Mutations in a minibinder against Yarrowia YALI0D11125p

Target, Yarrowia YALI0D11125p (possibly one domain of it): MSFPTTPRINSGLLGDFYGKTVRIIGKVESQDGEIVNLDANGPVKVKSDGSDYVVGHFYEVVGKVEGSDQIVGLTATDFGENINPEQVKKLVGYCQKFPSVFGEA

Starting binder: SLEEEVYELKAKNKGGGKDNKNFQKLLISILKSASKKPVKKIEDEKDPNTKRYEFQPSDKTIDTLTLTIDKDGNITLKIKERKQ

Here is the predicted structure of the unmutated complex.
Amino acid sequence: MSFPTTPRINSGLLGDFYGKTVRIIGKVESQDGEIVNLDANGPVKVKSDGSDYVVGHFYEVVGKVEGSDQIVGLTATDFGENINPEQVKKLVGYCQKFPSVFGEA
Amino acid sequence: SLEEEVYELKAKNKGGGKDNKNFQKLLISILKSASKKPVKKIEDEKDPNTKRYEFQPSDKTIDTLTLTIDKDGNITLKIKERKQ
Repeated sequence: MSFPTTPRINSGLLGDFYGKTVRIIGKVESQDGEIVNLDANGPVKVKSDGSDYVVGHFYEVVGKVEGSDQIVGLTATDFGENINPEQVKKLVGYCQKFPSVFGEA
Repeated sequence: SLEEEVYELKAKNKGGGKDNKNFQKLLISILKSASKKPVKKIEDEKDPNTKRYEFQPSDKTIDTLTLTIDKDGNITLKIKERKQ
């Protein structure tokens, strides 16, 4: 069994990670039933397990990529509101630049 | 610098009451998952009101990984690569 890798990525890279488990940090724009619409430097649909997400809050979602715009949410951590998305974009960029520093990012 | 391969993320606090607290939580969450050892608080000799925390990632190519929060809530993350 290979060691699992959970890179932190944004919306634009989802298509490169089909079938893989990733970490997405984004702001909840809306929730329609099981489908949560995140903004993670672009749109990401998260299929939740019925858990409620808070609109306007930032979450880190661990999920499996099912398509170029969607993941199946496995876990999520609520970081609240009032986070600057440009700073999150830069943080994710450093996670990608230094994957061995930020764990399996 | 060209000599040390240093990378920074700076998050300026805009002032007011609702500042960088949630971004700080997010950043610390990521940094704690990267560190094998307890976070070490270091006093800043030039500004005692500045909080400085050193994280120790498992990656041996990194010399220091430091989070600084000044009295105004401005956040600096500094990643310094170890020279070969």

Nothing here is measured in a lab: the structures are predicted, and each effect is judged by a computed interface score.

Mutant 1. L9G/K41P has weaker predicted binding than the starting design. Binder Leu9, on the first strand, rests against target Lys90, Leu91 and Tyr94, and glycine keeps none of these contacts. The pose shifts, and binder Tyr7 loses target Tyr94, Lys97 and Phe98. Binder position 41 has no steady contact either way, but proline could distort its strand, so either mutation may contribute.

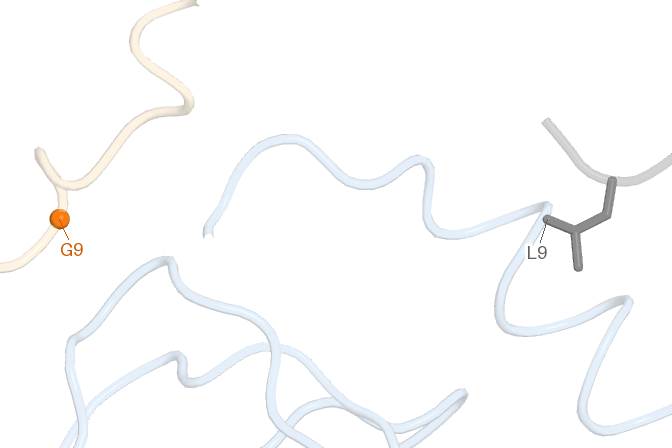
L9G, with the old binder laid onto the new pose, the old side chain gray and the new orange; target residues, blue in close-ups, are too distant to be drawn here. Dashes in these pictures mark polar contacts in a single prediction; the description keeps to bonds found in a majority of the models.

Mutant 2. I30F scores level with the starting design and is not kept. On the binder's first helix, Ile30 touches target Arg8, Leu91 and Phe102. The ring trades Phe102 for target Ile25, Glu60 and Cys95, while binder Leu26 loses target Ile25 and Leu91. The extra bulk seems only to redistribute the packing.

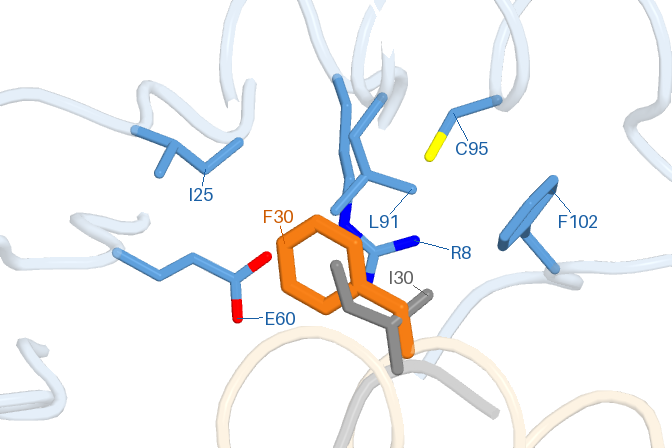
I30F among target Arg8, Ile25, Glu60, Leu91, Cys95 and Phe102.

Mutant 3. F23L is predicted to boost binding and becomes the running best. The smaller helix residue stays against target Ile83 and Gln87 but no longer reaches Leu91. Binder Leu9 meanwhile exchanges target Tyr94 for Gln87. These contacts do not clearly explain the gain.

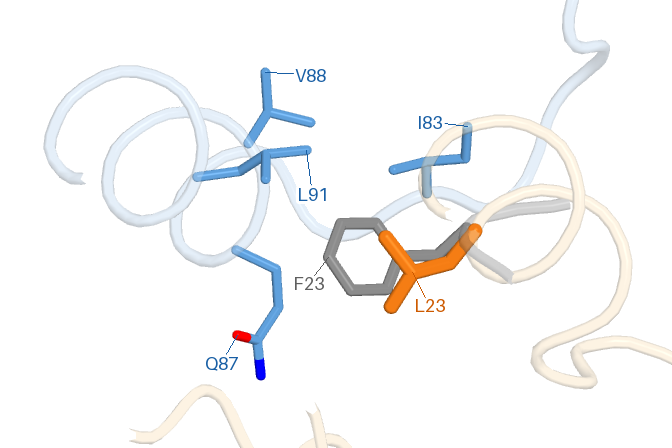
F23L beside target Ile83, Gln87, Val88 and Leu91.

Mutant 4. With N22T/K25E, the modelled interaction gets much weaker. Binder Asn22 lies against target Phe79, Gly80 and Ile83 and hydrogen-bonds to the backbone of target Glu81. Threonine reaches only Phe79, bonding to its backbone. Binder positions 25 and 29 both lose their packing against that ring. A looser hold on this stretch of the target probably matters, though the two mutations are not separated.

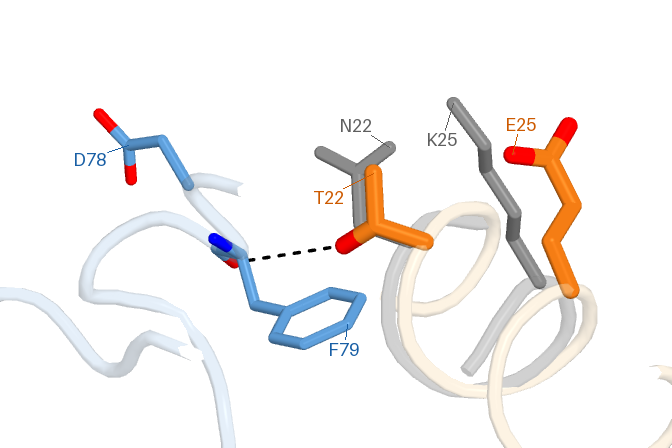
N22T/K25E near target Asp78 and Phe79, with the old binder laid onto the new pose.

Mutant 5. L9I/L27V scores below the running best. Binder Ile9 keeps target Lys90 and gains Tyr94, but gives up Gln87 and Leu91. Binder Val27 still touches target Leu91. Backbone hydrogen bonds from binder Glu8 to target Lys90 and Tyr94 disappear, suggesting that the first strand sits less well against the target helix.

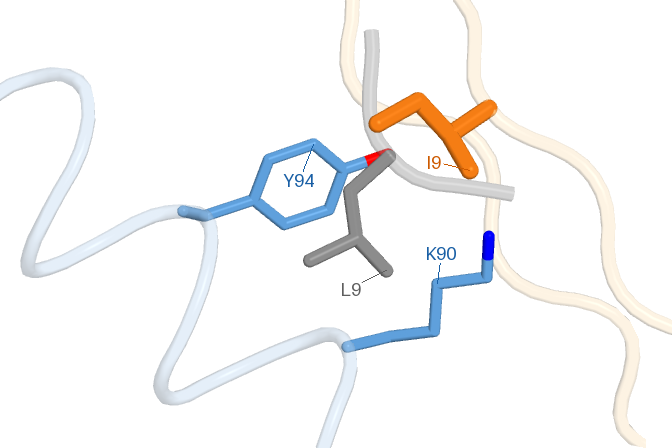
L9I near target Lys90 and Tyr94, with the old binder laid onto the new pose.

Mutant 6. I30W/L31V is inferior by the score. Binder Trp30 keeps the isoleucine's partners, adds target Ile25 and Cys95, and hydrogen-bonds to target Glu60. The shorter binder Val31 only grazes target Phe102, which leucine packed against. That loss, or crowding by the indole, may outweigh the added contacts.

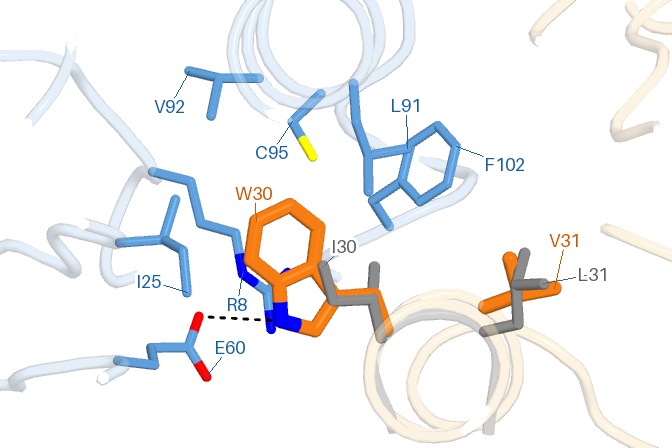
I30W/L31V among target Arg8, Ile25, Glu60, Leu91, Cys95 and Phe102.

Mutant 7. D19H/L26W is predicted to diminish binding sharply. Binder Leu26 covers target Ile25, Phe79 and Leu91, and tryptophan also reaches Arg8 and bonds to Glu60. However, the pose shifts, and binder Asn22 loses target Gly80, Glu81 and Ile83. Binder loop position 19 only brushes the target in either form. The large ring may be displacing the helix, but it is not tested alone.

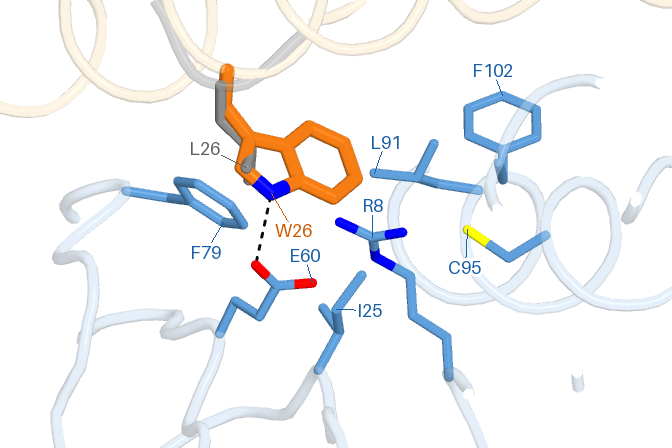
L26W among target Arg8, Ile25, Glu60, Phe79 and Leu91, with the old binder laid onto the new pose.

Mutant 8. L23S/I30F scores far below the running best. Binder Ser23 merely skims target Ile83 and Gln87, where leucine made steady contact. Binder Phe30 keeps target Arg8, Leu91 and Phe102 and adds Cys95. Since I30F alone was neutral in the starting design, the likelier cause is the loss of hydrophobic bulk at position 23.

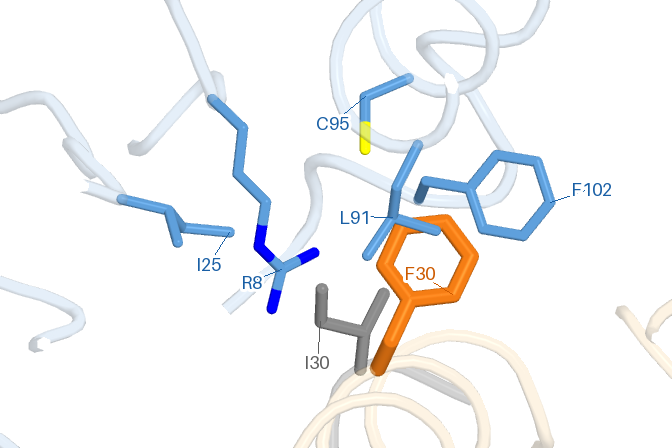
I30F beside target Arg8, Ile25, Leu91, Cys95 and Phe102.

Mutant 9. For L9F/K18L, predicted binding is weaker. Binder Phe9 meets target Gln87, Lys90 and Leu91 just as leucine does, and binder Leu18 firms up a faint contact with target Asn82. Backbone hydrogen bonds are lost, though, from binder Glu8 to target Lys90 and from binder Lys10 to target Gln87. As in mutant 5, a different shape at position 9 may unseat the strand.

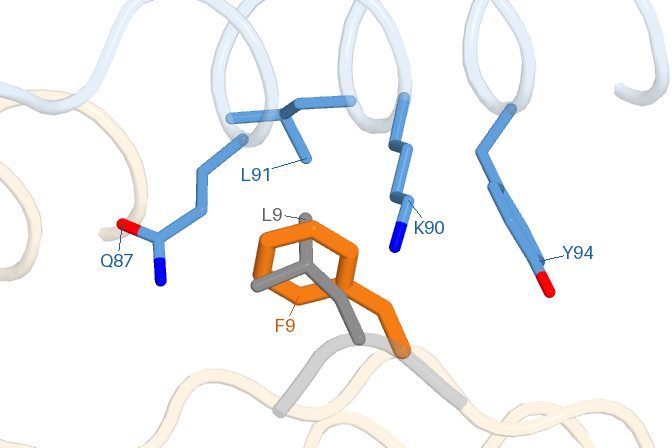
L9F against target Gln87, Lys90, Leu91 and Tyr94.

Mutant 10. I62R/I79L makes the modelled interaction much weaker. Binder Ile62 sits on target Phe98 and Val101, whereas arginine finds no steady partner, and nearby binder Asp59 lets go of target Ser100 and Val101. On the binder's fifth strand, Leu79 keeps target Phe98 but loses Tyr94 and Phe102. A charge probably suits this hydrophobic patch poorly, although both mutations remove packing.

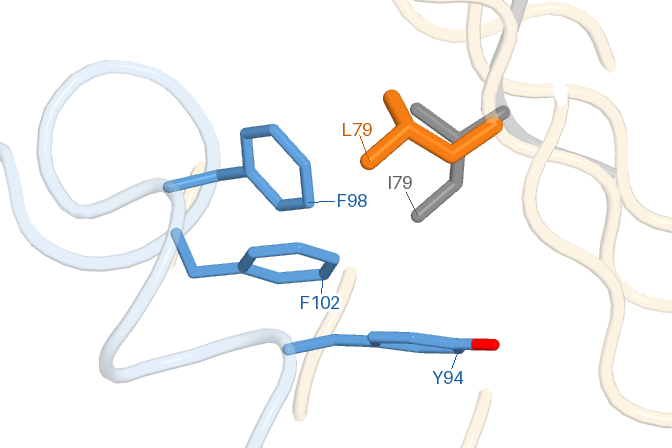
I79L beside target Tyr94, Phe98 and Phe102.

Mutant 11. I28M/S33E is superior by the score, and both mutations join F23L in the running best. Binder Ser33 hardly reaches target Arg8, while the longer, negative glutamate forms salt bridges with target Arg8 and Arg23. Binder Ala34 also gains target Val101. The bridges are a plausible cause, since binder position 28 has no steady target contact, but an indirect effect of methionine is not excluded.

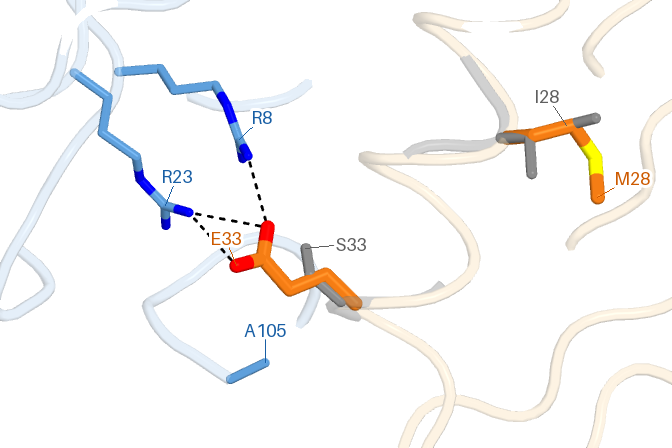
I28M/S33E with target Arg8, Arg23 and Ala105.

Mutant 12. E33K/E81M leaves predicted binding about the same and is not carried forward. Binder Lys33 replaces the arginine bridges with a bridge to target Glu60, despite lying near the like charges of Arg8 and Arg23. Binder Met81 touches target Phe98 as glutamate does. This mixed patch seems to offer a partner for either charge at position 33, unless Met81 masks a cost.

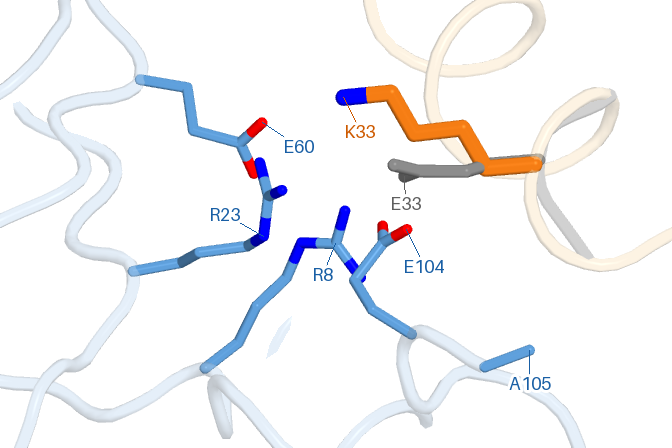
E33K near target Arg8, Arg23, Glu60, Glu104 and Ala105.

Mutant 13. With S29V/I62V, predicted binding is stronger, and the pair enters the running best. Binder Val29 takes over serine's contact with target Phe79, and binder Val62 stays on target Phe98 and Val101. Binder Thr61 gains a hydrogen bond to target Ser100, and binder Leu65 reaches target Phe102. A smaller, still hydrophobic residue at 62 may let the loop settle closer.

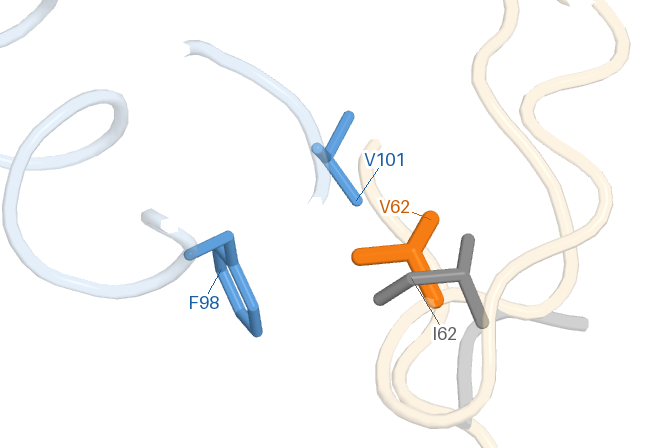
I62V against target Phe98 and Val101.

Mutant 14. L2V/V29S scores on a par with the running best, which stays. Binder position 2 has no steady target contact in either form. Binder Ser29 still touches target Phe79, while binder Leu9 loses target Lys90. The harmless reversion points to I62V as the source of the previous gain, provided L2V is itself neutral.

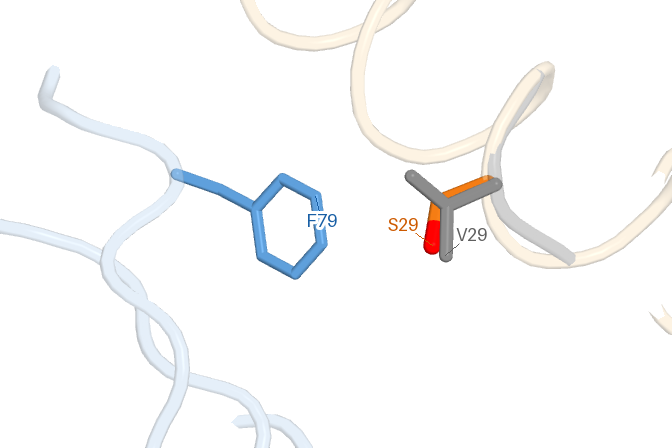
V29S beside target Phe79.

Mutant 15. L23F leaves the modelled interaction essentially unchanged, so leucine stays. Binder Leu23 now contacts only target Gln87, and phenylalanine adds Ile83. Binder Gly17 gains a hydrogen bond to target Asn82, while binder Lys25 loses one to target Asp78. Leucine's advantage in mutant 3 appears to depend on the rest of the design.

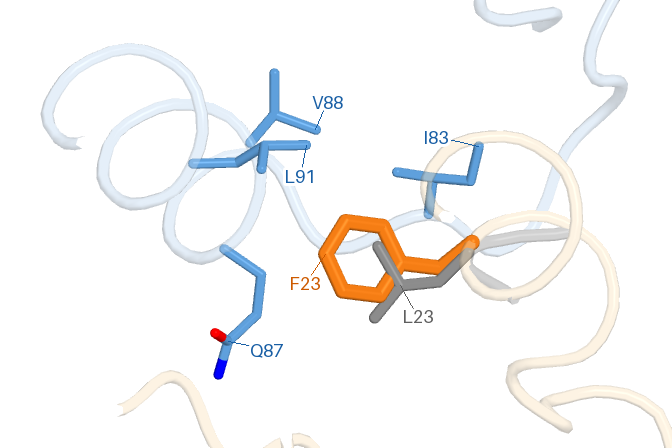
L23F beside target Ile83, Gln87, Val88 and Leu91.

Mutant 16. A11I/L31M is predicted to diminish binding greatly. Both binder positions keep their partners, target Gln87 for 11 and target Phe102 for 31. Yet binder Leu9 loses target Gln87 and Leu91, and the backbone of binder Lys10 loses its bond to Gln87. The bulkier Ile11 may lift the strand, though Met31 could share the blame.

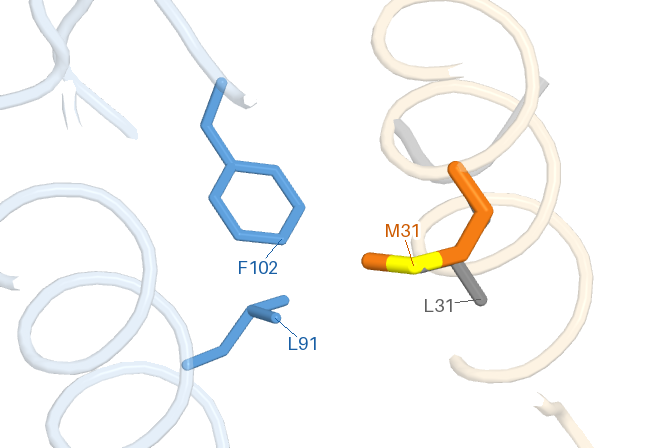
L31M near target Leu91 and Phe102.

The best design overall is mutant 13, which carries F23L/I28M/S29V/S33E/I62V. It scores far above the start, and its interface is predicted with confidence.

Final binder: SLEEEVYELKAKNKGGGKDNKNLQKLLMVILKEASKKPVKKIEDEKDPNTKRYEFQPSDKTVDTLTLTIDKDGNITLKIKERKQ

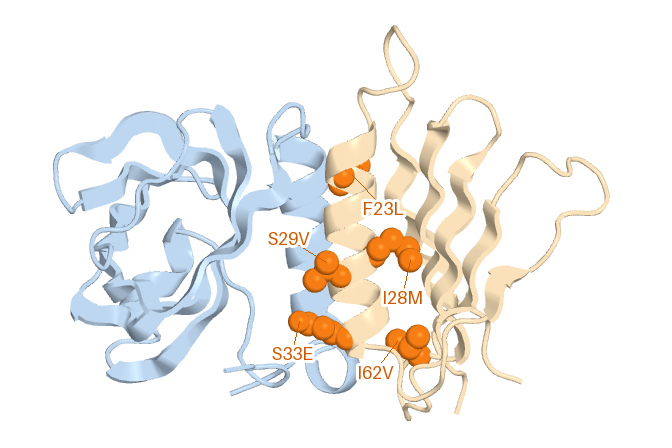
The final complex, with the target pale blue, the binder pale orange and the side chains that differ from the start as orange spheres.

The predictions favor a binder that covers target Phe79, Leu91, Tyr94, Phe98, Val101 and Phe102 with closely fitting hydrophobic side chains. On the binder's first strand, that means keeping Tyr7, Leu9 and a small Ala11, along with the backbone hydrogen bonds of Glu8 and Lys10. On its helix, they favor Asn22 and Lys25, leucine or phenylalanine at 23, leucines at 26, 27 and 31, and isoleucine or phenylalanine at 30. Position 29 accepts serine or valine, and a long charged residue at 33 can pair with the target's arginines or its Glu60. Binder Val62 and Ile79 cover target Phe98, with binder Asp59 and Thr61 bonding to target Ser100.

The changes to avoid are inferred from paired mutations: glycine or serine in place of a packing leucine, tryptophan in the helix face, a charge at 62, and reshaped residues at 9 or 11. In these models, extra contacts at one position seldom make up for loosening the contacts around it.